The starting design was a 74-residue minibinder set against a CheW-like domain-containing protein from Verrucomicrobiota.

Target: MSRTHPHRPLPADLRAEWAADIARPPEIAAGREGRQRLLVARVGGDWLGFPPALVSATLPAGAVRRIPHRVSGTIEGLFNADGRIVACVNLERLLKTSPAGSEDGAAARMLILQWRHTQAAVRVRSALGLEEIDLSALQKLRDDASAPLAGVSRGVVMHASRPVVCLDGERLVASLQEAIE

Starting binder: SAAARELRERVRARKRKARARGQRVVSASLLPPEGGSRIPSIEIILEMDGEIYSLELIMPSREHARWALEVLRE

The two are predicted to dock like this:
């Protein structure tokens, strides 16, 4: 019923306030609630943990067709994800991740992220897959961390001797949508 | 659980702030799945200054969505 006469979207700054209070995962975890599966992948020089429900597919990395009239480094172009054309977002630039080290290889995978009617493809240098992360050990990112990365982060946890930046799904999606628009 | 209590307190605090600014929750609901997406989403309808506004939020889990909706509907 209500969807036959669309309401105005909440203004973006106010939406951000509501999202921070309503959609951000609890920071306190107890027992089983502290252990969650995240899709862990390397973006630039950082290990990022993606909410699995946001990731609809993992595909081999491939050619990205540049879009005429679009020179932003944040949007790489269009990627053919098994017959669907999706925007490929340069997550390293959007989030200003650490530079890749000399030991890092080229991007090997595309993660297809999906929320509602929207998809985006992001390149990752490697993917560990679904990992059980103990979010009870979550700590805030350091003050000198990338502001864009911190802005979409729940925090960082040591997992298998790696610092993994655990992403907040709502904030990441908001950043992706802003980049695509 | 402690997670549920933390979330409920945050939602209540948001509702109090909103009320102080003349913003009122009209309704809140779990949105149905769409396409291949399994990420849970909720829709919140707000009234402010006599106008109706909406927002859609992706949620960390179904459980989180249910906890938030319980309080949003109070």

The binder's third strand paired with the target's backbone at Arg8 and Leu10, while its first helix and its sheet gathered around the target's Trp18 and Ile22. Every structure and binding outcome here came from a model, and none was measured. Each step swapped binder residues in the running best, which carried on unchanged unless it was beaten.

We began with Ser54→Glu, where the serine made those backbone hydrogen bonds to the target's Arg8 and Leu10. Predicted binding was about the same. Glutamate kept the bonds and added packing on the target's His7. Main-chain pairing probably asks little of this side chain.

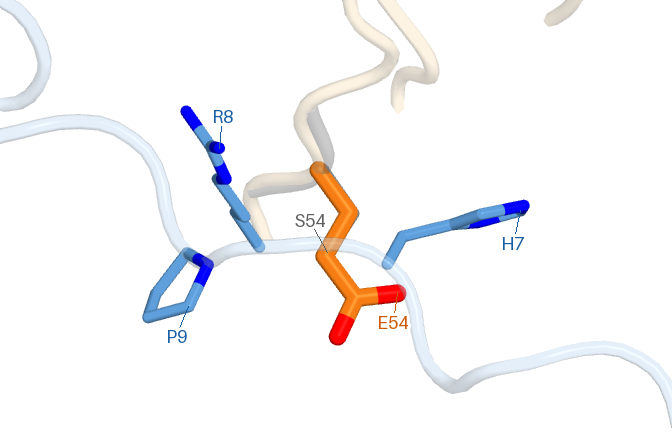
Ser54→Glu beside target His7, Arg8 and Pro9, with the old side chain gray, the new one orange and the target blue. Each close-up shows one of several predicted models, with close polar atoms joined by dashes; a bond that most other predictions lack is treated as absent in the text.

Next came Ala2→Gln + Ser37→Ala + Leu57→Phe. On the target, Ala2 grazed Ile28, Ser37 rested on Gln114, and Leu57 lay against Ala19, Ile22 and Ala23. The variant was predicted to bind worse. The model could not place it reliably. A phenyl ring may have crowded the target's helix, but any of the swaps could have been responsible.

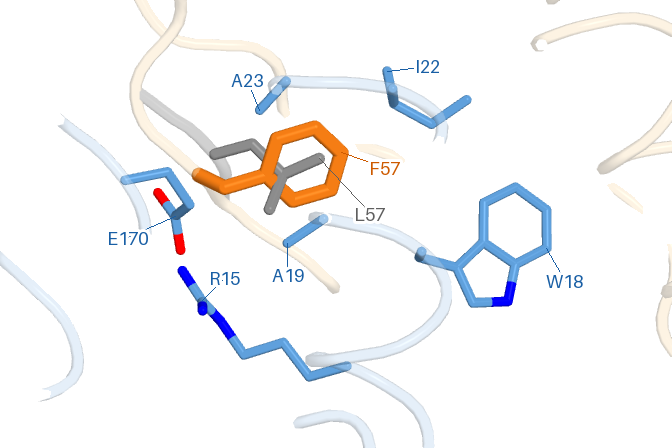
Leu57→Phe on the earlier pose, near target Trp18, Ala19, Ile22 and Ala23.

In Leu55→Val + Glu56→Thr, the leucine had covered the target's Leu10, Arg15 and Trp18, while the glutamate had a backbone bond to its Arg15 and a salt bridge to its Arg116. By the model, binding became less likely. Again no trustworthy pose emerged. Shorter side chains might have cost both packing and charge pairing.

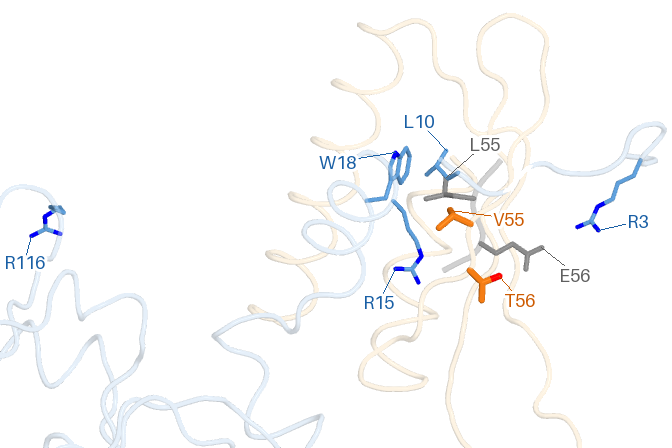
Leu55→Val + Glu56→Thr with target Leu10, Arg15, Trp18 and Arg116.

Ser41→Ala removed a hydroxyl from a residue that only brushed the target's Arg116. The prediction was for worse binding. Alanine found no lasting partner, the pose shifted, and the binder's Glu34 lost its salt bridge to that arginine. So faint an original contact hardly explains the result.

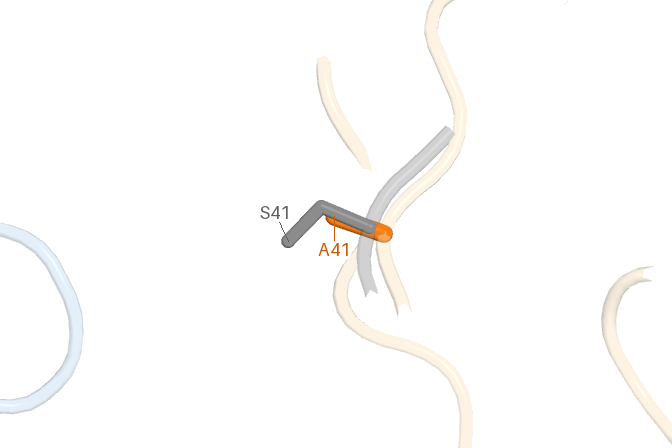
Ser41→Ala, with no target residue near enough to draw.

Then came Leu7→Asp + Arg21→Gln + Glu43→Arg. Leu7 skimmed the target's Asp21 and Ile22, while Arg21 and Glu43 formed salt bridges with its Glu17 and Arg3, respectively. This design was predicted to bind better and became the running best. Asp7 paired with the target's Arg24, Gln21 hydrogen-bonded to its Glu17, and Arg43 just reached its Ser161. The pose moved, with the binder's Gln23 now bonding to target Trp18 and its Arg38 to target Lys96 and Ser98. The new charge pair plausibly helped, though the credit belongs to the whole set.

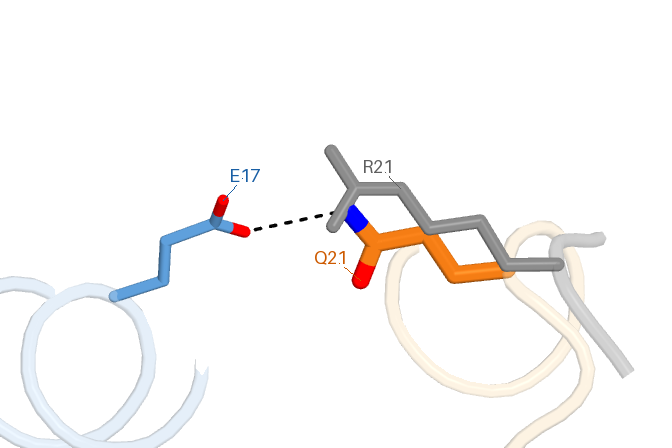
Arg21→Gln beside target Glu17.

Arg14→Leu replaced a residue that lay along the target's Trp18 and Ile22 and formed salt bridges with its Glu17 and Asp21. The model rated this less likely to bind. Leucine kept most of the packing but neither bridge. Arginine probably suits the spot because its hydrocarbon stem covers the nonpolar residues while its tip meets the acids.

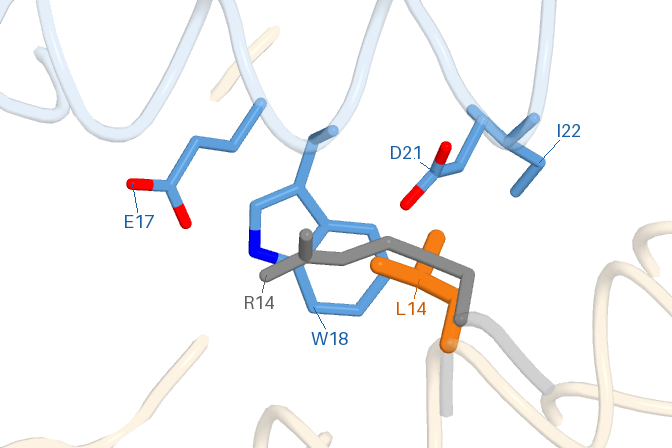
Arg14→Leu among target Glu17, Trp18, Asp21 and Ile22.

Ile39→Pro altered a loop residue resting on the target's Pro163. Predicted binding was far worse. Proline held no persistent contact, the pose shifted, and the binder's neighboring Arg38 let go of target Lys96 and Ser98. The ring's constraint on the backbone may have bent the loop away.

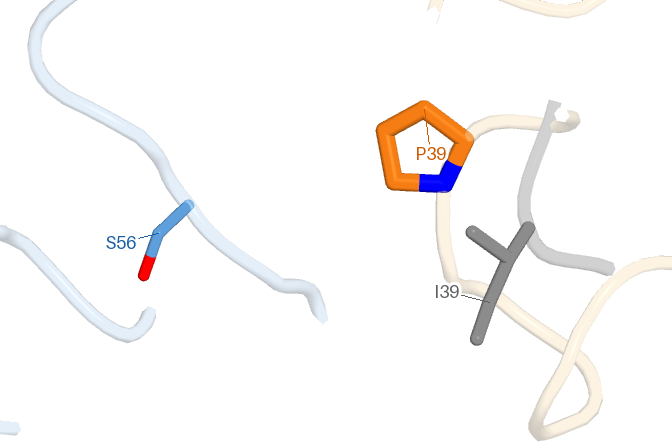
Ile39→Pro near target Ser56.

The next step was Ala3→Glu + Ser54→Thr + Glu56→Thr. Ala3 had no regular partner, Ser54 made the strand pairing, and Glu56 now lay on the target's Met158 and Ser161, its backbone bonded to target Arg15. Together they were predicted to bind worse. Glu3 stayed free and Thr54 kept the pairing, but Thr56 only grazed the target's Arg15 and Ser56. That makes position 56 a suspect, although it was not tested alone.

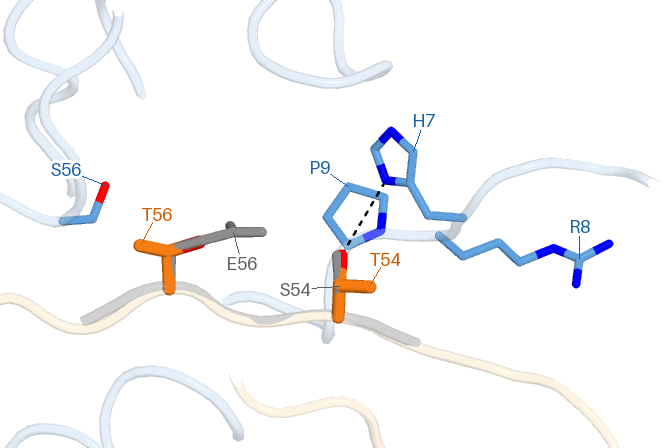
Ser54→Thr + Glu56→Thr with target His7, Arg8, Pro9 and Ser56.

With Tyr53→Val, the residue in question spread over the target's Arg8, Leu10 and Pro11. The variant came out less likely to bind in the model. Valine still touched the first two but missed Pro11, suggesting that this extended stretch of target favors a broad side chain.

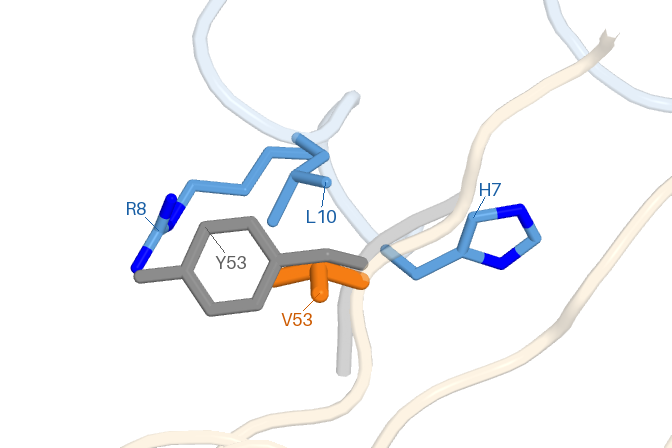
Tyr53→Val against target His7, Arg8 and Leu10.

Ser41→Ala + Leu46→Met followed. Ser41 by now brushed the target's Met158 and Pro163, and Leu46 sat against its Leu10 and Trp18. The pair was predicted to bind better, and both swaps entered the running best. Each new residue kept the same partners, so the contacts offer no explanation. Flexible methionine may have fitted the nonpolar patch more closely, but alanine's earlier showing came in a different pose and cannot settle which swap mattered.

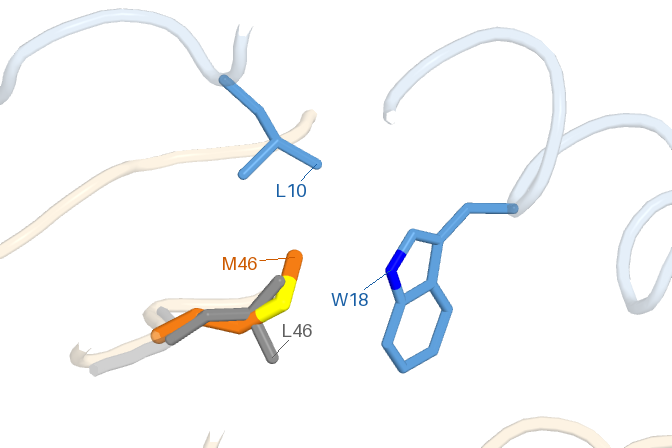
Leu46→Met against target Leu10 and Trp18.

Leu55→Val + Glu56→Asp shortened the leucine on the target's Leu10, Arg15 and Trp18, and the glutamate that touched its Met158 and hydrogen-bonded to its Ser161. The predicted chance of binding hardly moved. Val55 lost Trp18 and Asp56 lost Ser161, while the binder's Leu57 picked up the tryptophan, perhaps compensating.

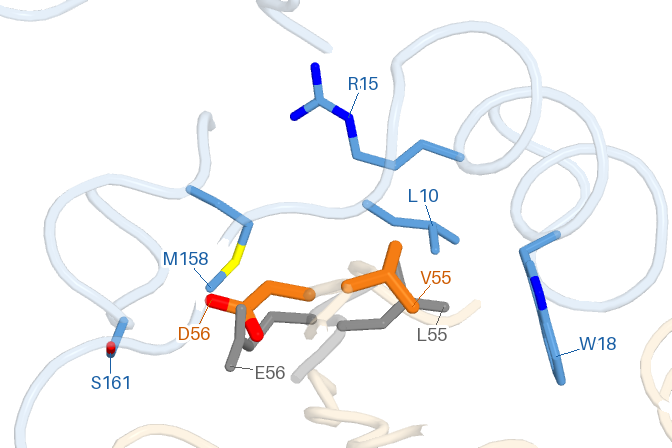
Leu55→Val + Glu56→Asp with target Leu10, Arg15, Trp18, Met158 and Ser161.

Ile58→Val trimmed a side chain nestled against the target's Gln139, Val156, Val157 and Met158. The model predicted worse binding. Valine no longer reached Val157, so isoleucine's extra carbon apparently helped fill this largely hydrophobic site.

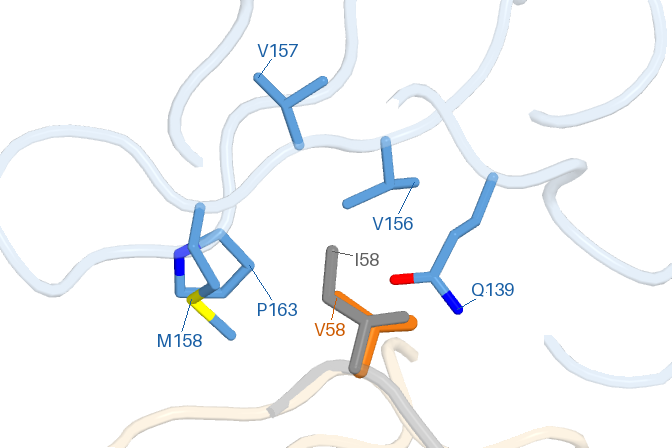
Ile58→Val among target Gln139, Val156, Val157 and Met158.

Leu55→Asn + Ile58→Ala changed both the leucine beside the target's Trp18 and that same isoleucine. By the model, this was far less likely to bind. Asn55 retained only target Leu10, and Ala58 only target Val156 and Met158. Thinning the nonpolar packing at both sites probably cost too much.

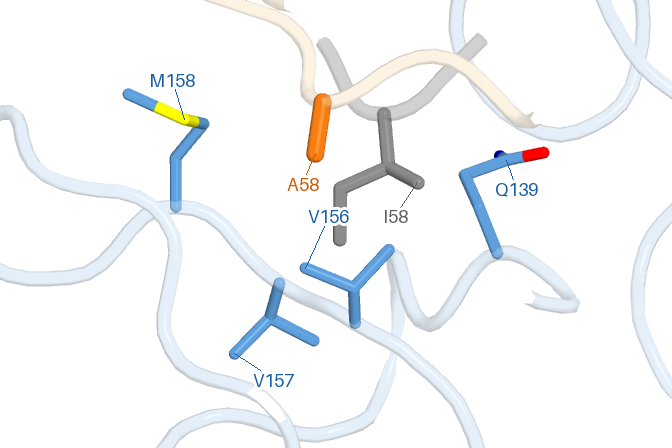
Ile58→Ala with target Gln139, Val156, Val157 and Met158.

Arg38→His + Ile58→Thr paired another swap at the target's Val156 patch with one in the binder's loop, where Arg38 bonded to the backbone of target Lys96 and Thr97 and, through its own backbone, to Ser98. The predicted binding was much worse. There was no reliable pose to inspect. Histidine lacks arginine's reach and threonine brings a hydroxyl to a greasy surface, so either may have hurt.

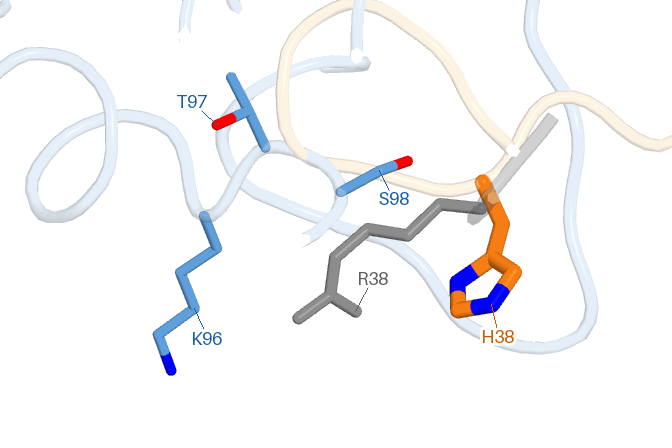
Arg38→His on the earlier pose, beside target Lys96, Thr97 and Ser98.

In Arg10→Lys + Gln21→Ser, the arginine had bonded to the backbone of the target's Ala20 and Asp21 while sitting near its positively charged Arg24, and the glutamine had only skimmed its Glu17. The model saw essentially no difference in binding. Lys10 merely grazed the target's Asp21 and Ile22, and Ser21 had no steady partner. The lost bonds seem to have contributed little overall.

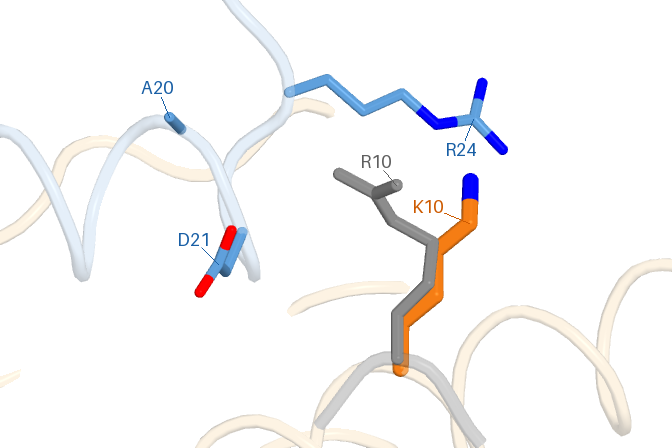
Arg10→Lys near target Ala20, Asp21 and Arg24.

Then we had Leu31→Arg + Leu55→Val + Pro60→Tyr. On the target, Leu31 brushed Met158 and Ser161, Leu55 covered Leu10, Arg15 and Trp18, and Pro60 rested on Ala23. This variant was predicted to bind far worse. Arg31 found no partner and Val55 lost Trp18, though Tyr60 spread onto the target's Arg24 and Pro25. Since Val55 had been tolerated alongside Asp56, suspicion falls on the added charge or the loss of proline's rigidity.

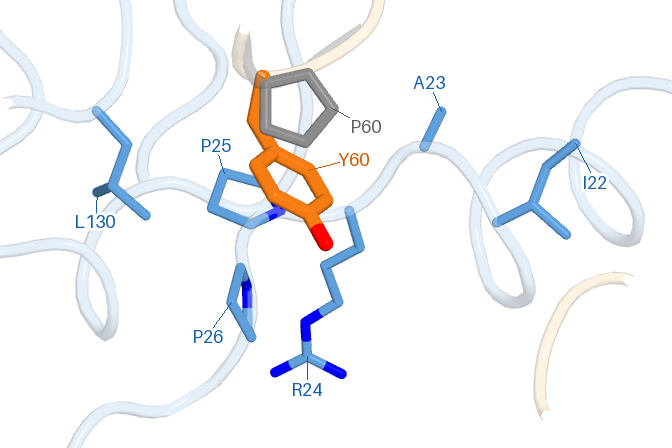
Pro60→Tyr beside target Ala23, Arg24 and Pro25.

Arg38→Asp reversed the charge of the residue holding the target's loop from Lys96 to Ser98. Binding became far less likely, according to the model. Only the bond from the binder's backbone to Ser98 survived. A short carboxylate cannot donate hydrogen bonds to backbone carbonyls as arginine can, which may explain the drop.

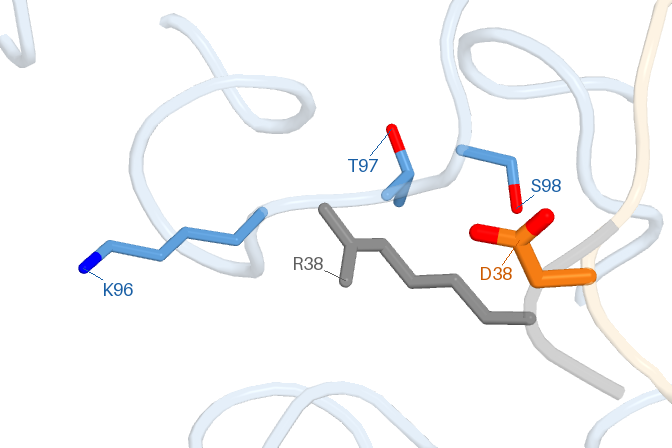
Arg38→Asp beside target Lys96, Thr97 and Ser98.

Arg10→Asn revisited the arginine that bonded to the target's Ala20 and Asp21 backbone, close to its Arg24. The design was predicted to bind better and took over as the running best. Asn10 only skimmed the target's Asp21 and Ile22, while the binder's Pro60, Arg38 and Arg62 gained contacts with target Arg24, Asp46 and Asp144, respectively. Relief of charge repulsion is a plausible reason, and fits the lack of gain in the lysine variant, which stayed positive.

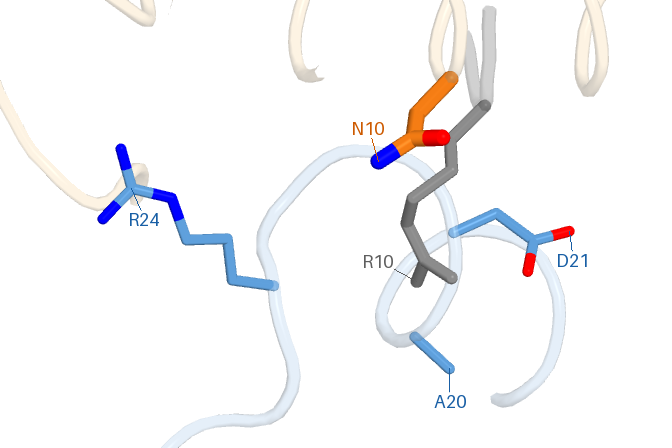
Arg10→Asn near target Ala20, Asp21 and Arg24.

That made the overall best design Leu7→Asp + Arg10→Asn + Arg21→Gln + Ser41→Ala + Glu43→Arg + Leu46→Met. It was predicted to bind far better than the start, with a confidently modelled interface.

Final binder: SAAAREDRENVRARKRKARAQGQRVVSASLLPPEGGSRIPAIRIIMEMDGEIYSLELIMPSREHARWALEVLRE

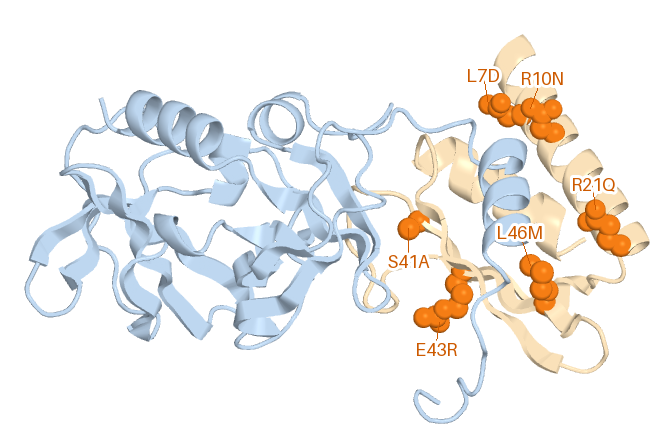
The whole final complex, with the target pale blue, the binder pale orange and the side chains that differ from the start as orange spheres.

So what does this target want? The predictions favor nonpolar cover for its Leu10, Trp18 and Ile22, supplied here by the binder's Met46, Leu55 and Leu57, alongside backbone pairing at position 54 and a broad tyrosine at 53. They favor a full-sized isoleucine at binder position 58, against the target's Val156 to Met158, and isoleucine at 39, against its Pro163.

Among polar residues, the predictions favor the binder's Arg14 facing target Glu17 and Asp21, and its Arg38 by target Ser98. Near the target's Arg24, they prefer a neutral residue at binder position 10, with an acid at 7 supported only as part of a group. They argue against proline at 39, an acid at 38, leucine at 14, and shrinking 53 or 58. Threonine at 56 deserves caution too, though it was only ever tried with other swaps.